# Redesigning a nanobody against a PIN family toxin

A glutamate sits on a helix of this target, a charged side chain among greasy neighbors. The protein is the PIN family toxin component of a toxin-antitoxin system from a Flavobacteriales bacterium, and the binder was a nanobody of 118 residues. All structures here were computed, and every change in binding is a prediction rather than a measurement.

Target sequence: MRVRLVVDANIILSALIGGELRWFREVLANNEFDLLVSTVLLEEVERVASKSYFRKYFTVDEVVEIMAIIGRNGTMVKAGPPHEKACRDPKDDYLLALAQKGKADVLITGDDDLLVLKRHGKTRIVKPAAFRKEFL

Starting nanobody: QVQLVESGGGLVRPGGSLRLSCAASGSTDNIYSIGWYRQAPGKQRELVARIIGVSLKVYADSVKGRFTISRDNAKNAVYLQMNSLKPEDTAVYYCNAEIGFGGNGNYWGQGTQVTVSS

The predicted pose of the binder on its target:
Amino acid sequence: MRVRLVVDANIILSALIGGELRWFREVLANNEFDLLVSTVLLEEVERVASKSYFRKYFTVDEVVEIMAIIGRNGTMVKAGPPHEKACRDPKDDYLLALAQKGKADVLITGDDDLLVLKRHGKTRIVKPAAFRKEFL
Amino acid sequence: QVQLVESGGGLVRPGGSLRLSCAASGSTDNIYSIGWYRQAPGKQRELVARIIGVSLKVYADSVKGRFTISRDNAKNAVYLQMNSLKPEDTAVYYCNAEIGFGGNGNYWGQGTQVTVSS
Repeated sequence: MRVRLVVDANIILSALIGGELRWFREVLANNEFDLLVSTVLLEEVERVASKSYFRKYFTVDEVVEIMAIIGRNGTMVKAGPPHEKACRDPKDDYLLALAQKGKADVLITGDDDLLVLKRHGKTRIVKPAAFRKEFL
Repeated sequence: QVQLVESGGGLVRPGGSLRLSCAASGSTDNIYSIGWYRQAPGKQRELVARIIGVSLKVYADSVKGRFTISRDNAKNAVYLQMNSLKPEDTAVYYCNAEIGFGGNGNYWGQGTQVTVSS
């Protein structure tokens, strides 16, 4: 059974930028992982990646390419609507909801507000470096 | 298990406009890419425009500024507004949908003829 991953939009964007997280592109394309996605997650990636600030780091064609990889390798999870009484960070709401609904094994993020939780239900919350060390 | 039905093709003079429609039915929740390709006689099929993911639009260079792709998510329909048509746009236009997000498949419509002629 494949390891089920939720990947924070910021990690996907960092992989596009290509610095220290460029290797993460290989994780997104790796069929041995079950990449869990939701409409909210995809909208966030598309929204941020479309900002003019990012054109100096990656082209629109590169965004299209990574979205195609996610489409081919990802699994759509219909996470319920965000809680009406949202957390202080709406990003946290949708990532945790996705992880819970999709029964994710691992949530990969650099967000300290999420990392401090260490777990959400059965889902482990880890940095990309920790994920690399344990699973790659 | 996706069916695609195109409509809106026809004969139009240069400089005219047409609007193509593609209605998708079946297991449409997992479509990650949907859009339009065209094939002129003796030529290879080429991308015209597509929507990837939720909202990312891609256009062939030859149609940028003249064609606009749009989607009605409630109707599972995709449209191609074609303005300032040229004889070079004459082709059969095909709707294409790619299934992902846990599914698999690549589906084509039967095509609709667009003819731009004086």

Residues are numbered sequentially along each chain, not by an antibody scheme. In the starting model, the nanobody's CDR2 lay against target helices around that glutamate, E46. CDR3 reached the target's strands, and CDR1 extended to target K78 in a loop. Each variant was built on the best design so far and compared with it, and its substitutions were kept only if it ranked better.

1. Y32F + G53L changed a CDR1 tyrosine lying against target A68, G71 and R72, and a CDR2 glycine that grazed target E46 and M67. The pair was predicted to weaken binding sharply. F32 kept the tyrosine's partners and L53 met target L42 and M67, but in CDR3, F101 lost target L42 and G102 lost its backbone hydrogen bond to target G74. The added leucine may have crowded CDR3, though neither substitution was tested alone.

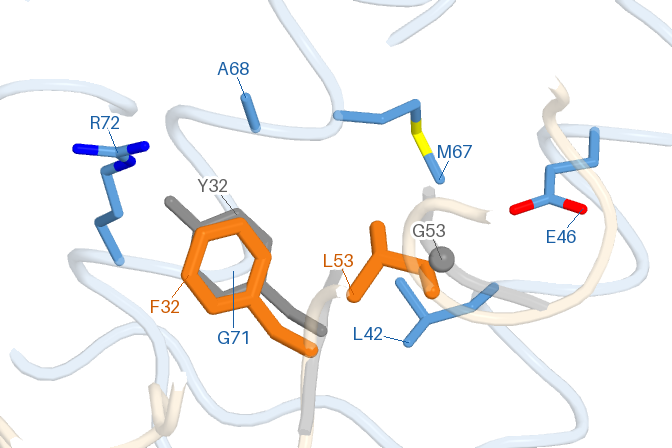
Y32F + G53L near target L42, M67, G71 and R72, with old side chains in gray, new ones in orange and target residues in blue. These views use one predicted model apiece and draw its polar contacts as dashes; a bond that most other predictions lack is treated as absent in the text.

2. L56F replaced a CDR2 leucine that touched target E46 and M67. This variant scored above the start and became the best design so far. The ring kept target E46, left M67 and reached A49, S50, V60 and V63, while the nanobody's V54 gained target T39 and L42. A broad, flat side chain probably covered this largely nonpolar helical surface more fully.

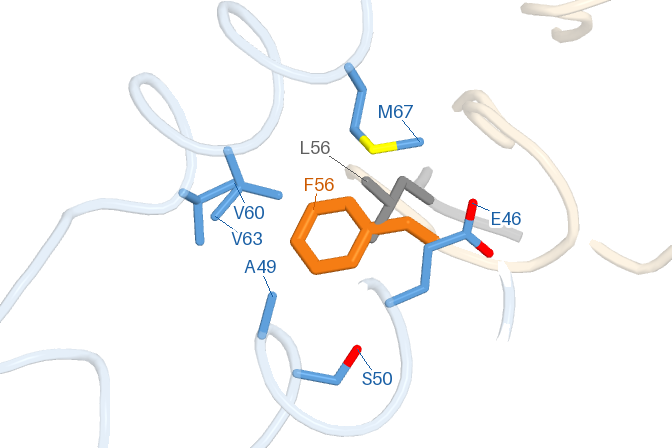
L56F among target E46, A49, S50, V60, V63 and M67.

3. F56R exchanged that ring, seated between target E46 and V60, for arginine. It ranked far worse, and the complex could not be modelled reliably. Although arginine can pair with glutamate, its charge was probably a poor match for the neighboring alanine and valines.

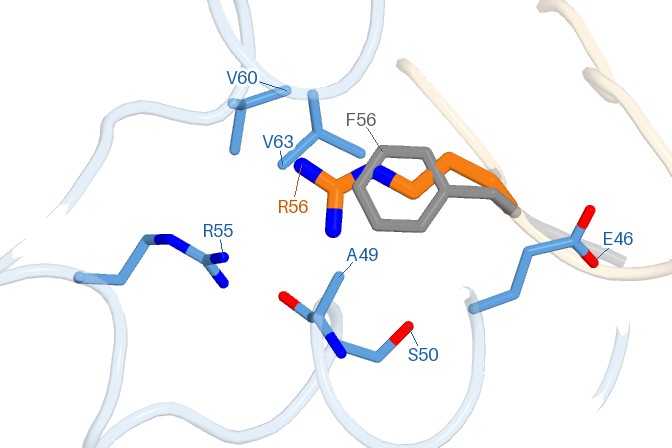
F56R overlaid on the earlier pose, with target E46, A49, V60 and V63.

4. D29V removed the CDR1 aspartate that formed a salt bridge with target K78. Predicted binding was about the same, so D29 stayed. Valine found no steady partner, which suggested that the bridge contributed little, as is common for charge pairs exposed to water.

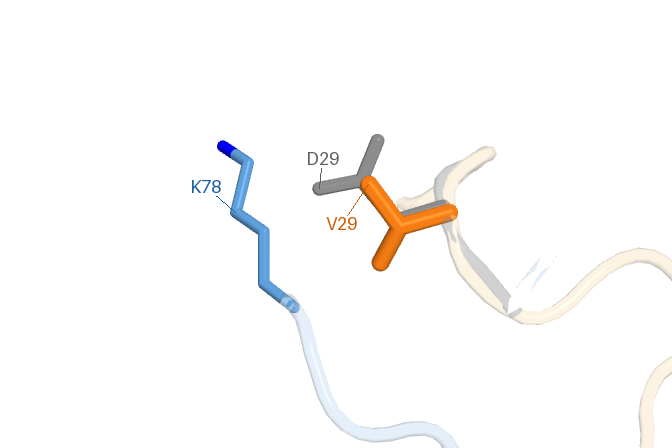
D29V beside target K78.

5. N30S + F56R altered a CDR1 asparagine with no lasting target contact, along with the ring against target A49, V60 and V63. The variant was far inferior by the score, and its placement was uncertain. F56R alone had done the same, so little could be learned about N30S.

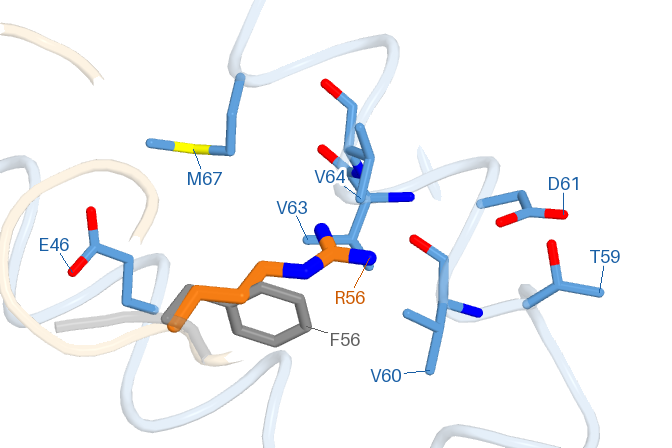
F56R overlaid on the earlier pose, near target E46, V60, V63 and M67.

6. D29E + V54H lengthened the partner of target K78 and replaced a CDR2 valine nestled against target T39, L42 and E43. Together they were predicted to impair binding greatly. The salt bridge vanished, and H54 gained a hydrogen bond to target E43 but lost L42. Since losing the bridge had been harmless before, the larger, more polar histidine was the likelier cause.

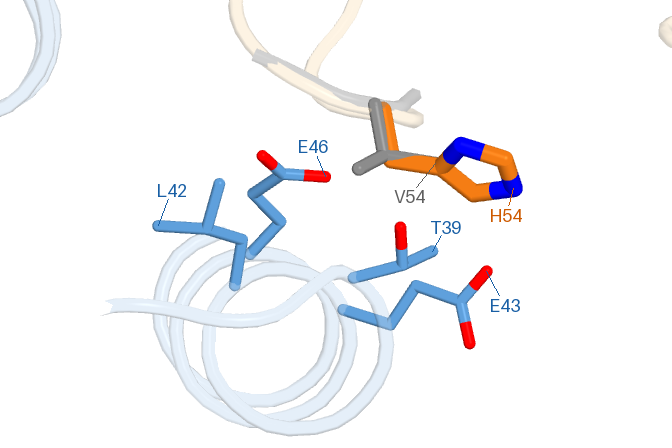
V54H with target T39, L42, E43 and E46.

7. Y32R + F56Y changed the tyrosine resting on target A68 and G71 and added a hydroxyl to the ring near target V60 and V63. This scored far below the best design so far, with no dependable binding arrangement. Both substitutions brought polar groups to mostly nonpolar surfaces, and either could have been responsible.

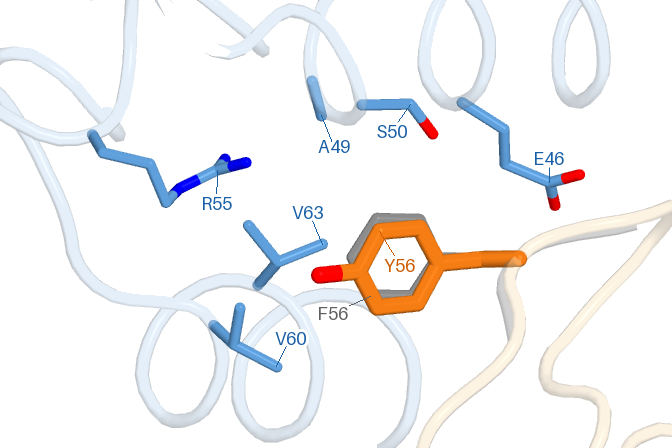
F56Y overlaid on the earlier pose, with target E46, A49, V60 and V63.

8. I52S shortened a CDR2 isoleucine that leaned on target V64 and M67. The prediction was for much weaker binding. Serine only brushed those residues, and more distant contacts also went, including the hydrogen bond from G102 to target G74. The isoleucine's hydrophobic bulk may have helped seat the whole nanobody.

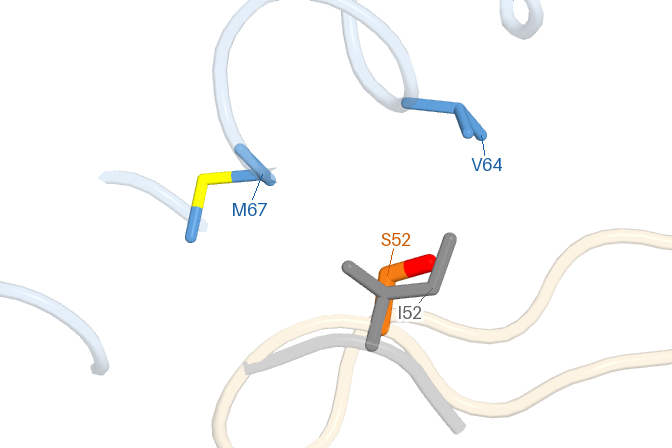
I52S facing target V64 and M67.

9. F56W enlarged the ring that covered target E46, A49, S50, V60 and V63. The variant ranked far worse and gave no trustworthy model of the complex. Tryptophan may simply have been too big, so aromatic character alone did not seem sufficient.

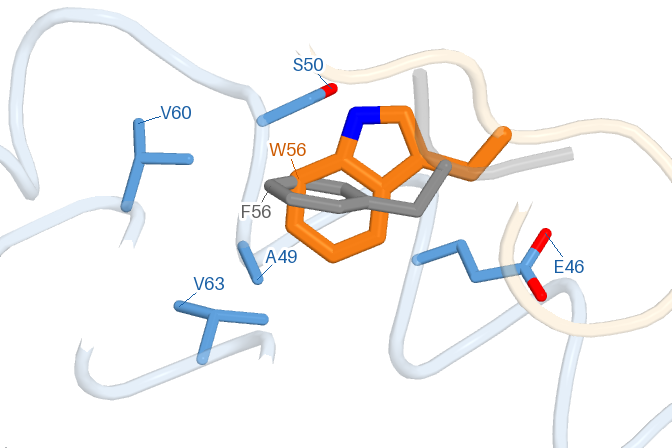
F56W with target E46, A49, S50, V60 and V63.

10. Y32F + I99L removed the hydroxyl from the tyrosine on target A68 and G71 and swapped a CDR3 isoleucine that had no steady target contact. The combination was predicted to improve binding, and both were carried forward. F32 added target M67, while L99 still had no steady partner. A less polar ring or a better-supported CDR3 could explain the gain. The result also made G53L the stronger suspect in the first variant.

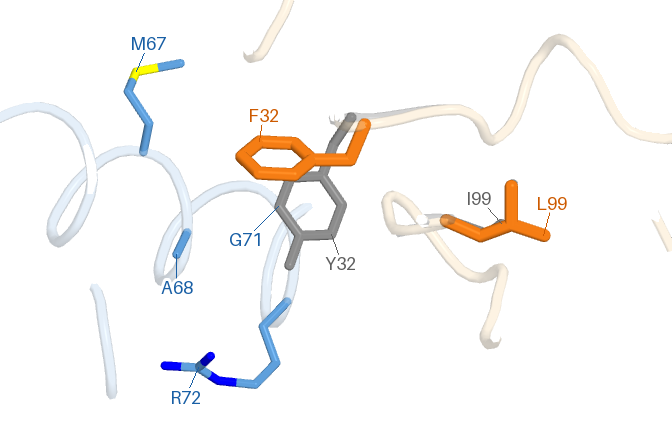
Y32F + I99L, with target M67, A68, G71 and R72.

11. D29K + G100K reversed the charge facing target K78 and gave a side chain to a CDR3 glycine that skimmed target G71. The pair scored far below the best design so far, and its position on the target was unclear. K29 may have repelled target K78, or K100 may have lacked room.

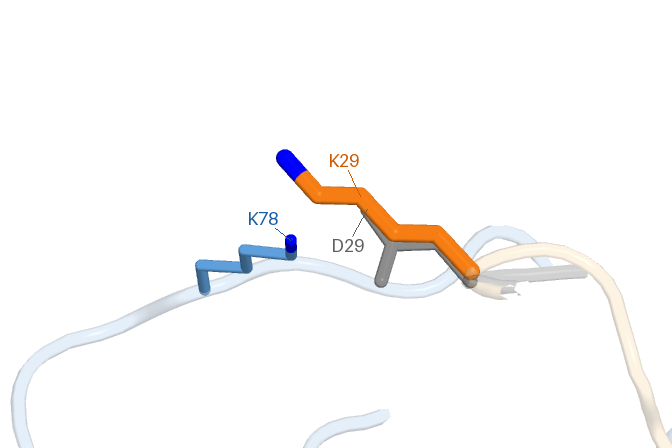
D29K overlaid on the earlier pose, near target K78.

12. S55R + V58L changed two CDR2 residues, a serine hydrogen-bonded to target E46 and a valine touching target V60. Binding was predicted to weaken greatly. R55 kept the backbone hydrogen bond but lost the side-chain one, and formed no salt bridge. L58 made only glancing contacts, and F56 lost target A49 and S50. The larger residues probably disturbed the loop's fit.

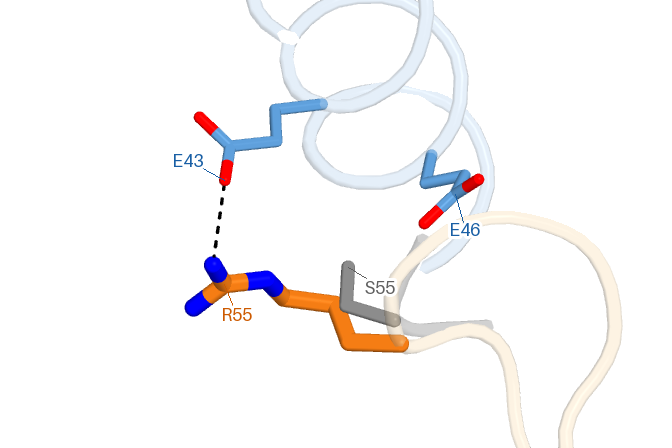
S55R near target E43 and E46.

13. V54F put a ring in place of the valine against target T39, L42 and E43. It was inferior by the score. Phenylalanine kept those neighbors and added target E46 and M76, so the contacts did not explain the decline. The extra bulk may have strained the fit.

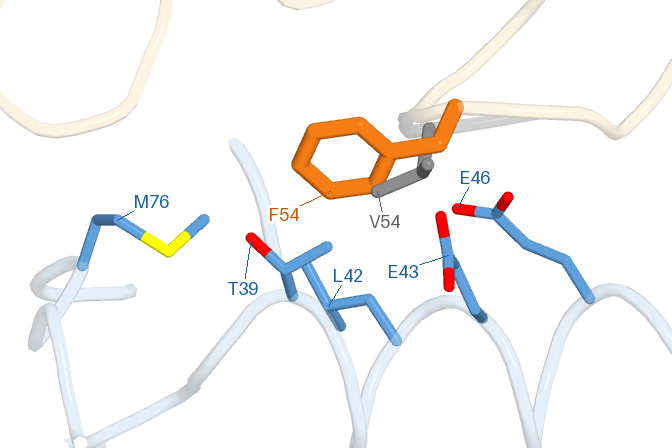
V54F among target T39, L42, E43, E46 and M76.

14. V54N + S55Y replaced that same valine and the serine bonded to target E46. This variant ranked worse. Both new residues hydrogen-bonded to target E43, and Y55 lay along target E46, R47 and S50. However, position 54 lost target T39 and L42, and position 55 lost its hydrogen bonds to E46. The new contacts apparently did not repay those losses.

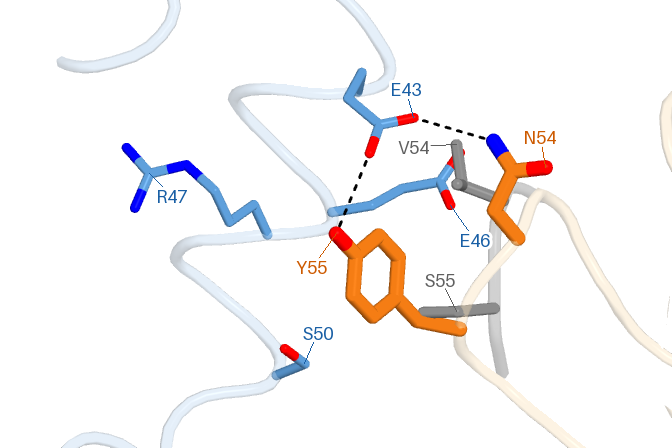
V54N + S55Y with target E43, E46, R47 and S50, the old binder overlaid on the new pose.

15. G100S + F101P changed the glycine near target G71 and the CDR3 phenylalanine that touched target V37, L42, G71 and M76. The pair was predicted to impair binding severely, and the docking was unreliable. F101 had also made a backbone hydrogen bond to target G71. Proline lacks the amide hydrogen for such bonds, and both substitutions could have restricted the loop's shape.

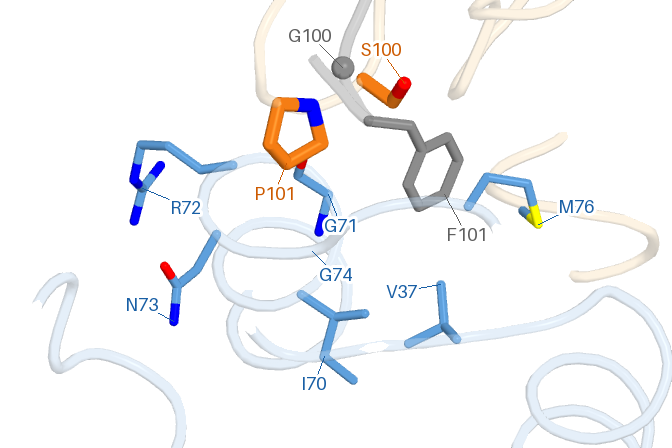
G100S + F101P overlaid on the earlier pose, with target V37, G71, G74 and M76.

16. I52K + V58I replaced the isoleucine on target V64 and M67 and the valine on target V60. The variant scored below the best design so far. K52 kept target V64 but lost M67, and I58 shifted from target V60 to V64. Lysine's hydrocarbon stem may have stood in only partly for isoleucine, though V58I could also have contributed.

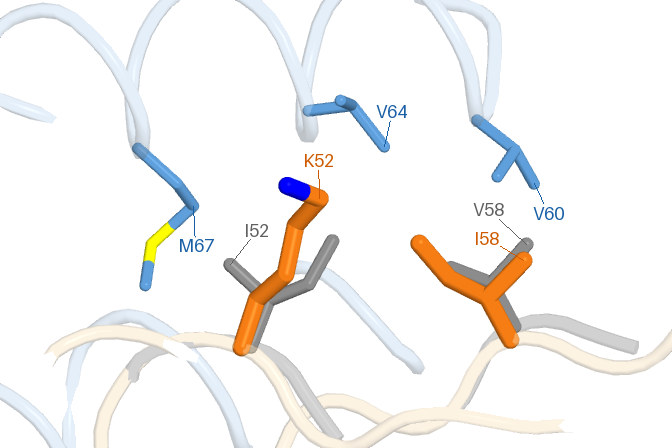
I52K + V58I with target V60, V64 and M67.

17. S33N + F101L changed a CDR1 serine with no steady target contact and the ring against target V37, L42, G71 and M76. This was superior by the score, and both were kept. L101 gave up target L42, gained I70 and G74, and retained the backbone hydrogen bond to G71. Leucine may have fitted better between helix and strands, but N33, though without a steady partner, could have helped indirectly.

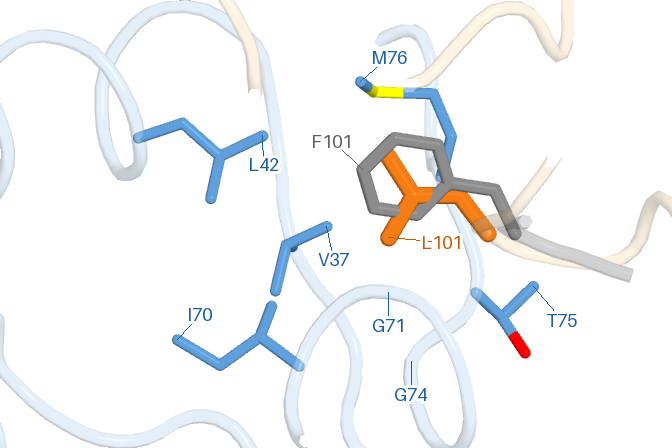
F101L among target V37, L42, I70, G71, G74 and M76.

18. V54A trimmed the valine touching target T39, L42 and E43. It was predicted to weaken binding. Alanine kept target E43 and the backbone hydrogen bond to E46, but no longer reached T39 or L42. With phenylalanine also ranking worse, this spot seemed to suit a nonpolar side chain of intermediate size.

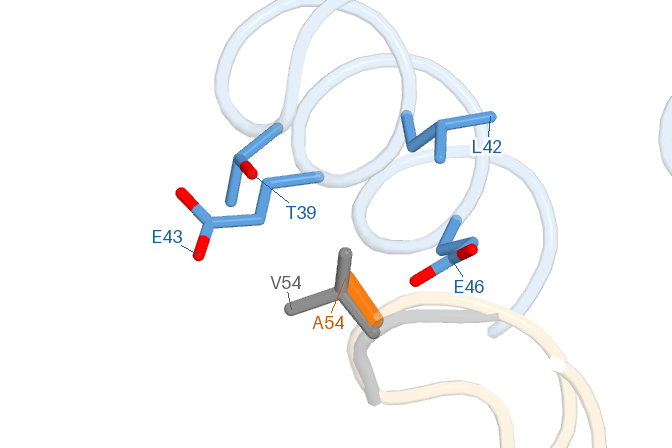
V54A with target T39, L42, E43 and E46.

The best design overall was variant 17, carrying Y32F + S33N + L56F + I99L + F101L. It ranked far better than the start, and its interface was predicted with confidence.

Final nanobody: QVQLVESGGGLVRPGGSLRLSCAASGSTDNIFNIGWYRQAPGKQRELVARIIGVSFKVYADSVKGRFTISRDNAKNAVYLQMNSLKPEDTAVYYCNAELGLGGNGNYWGQGTQVTVSS

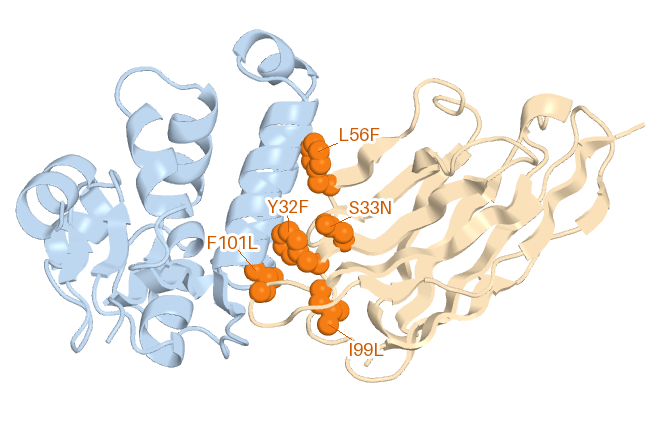
The final complex, with the target in pale blue, the nanobody in pale orange and side chains that differ from the start as orange spheres.

The predictions favor a binder that covers this target's nonpolar patches with closely sized side chains while hydrogen-bonding to target E46. In CDR2, that means isoleucine at 52 against target V64 and M67, valine at 54 against T39 and L42, and phenylalanine at 56 over A49, V60 and V63. The backbone of the nanobody's V54 and its small, polar S55 supply the bonds to E46. With support only from paired substitutions, the predictions also favor phenylalanine at 32 against target M67 and G71, and leucine at 101 against V37, I70 and M76, with CDR3 backbone hydrogen bonds to target G71 and G74. The salt bridge to target K78 appears optional.

They disfavor serine at 52, alanine or phenylalanine at 54, and arginine or tryptophan at 56. Less certainly, they argue against polar residues at 54, bulk at 55, proline at 101, and replacing the glycines at 53 and 100.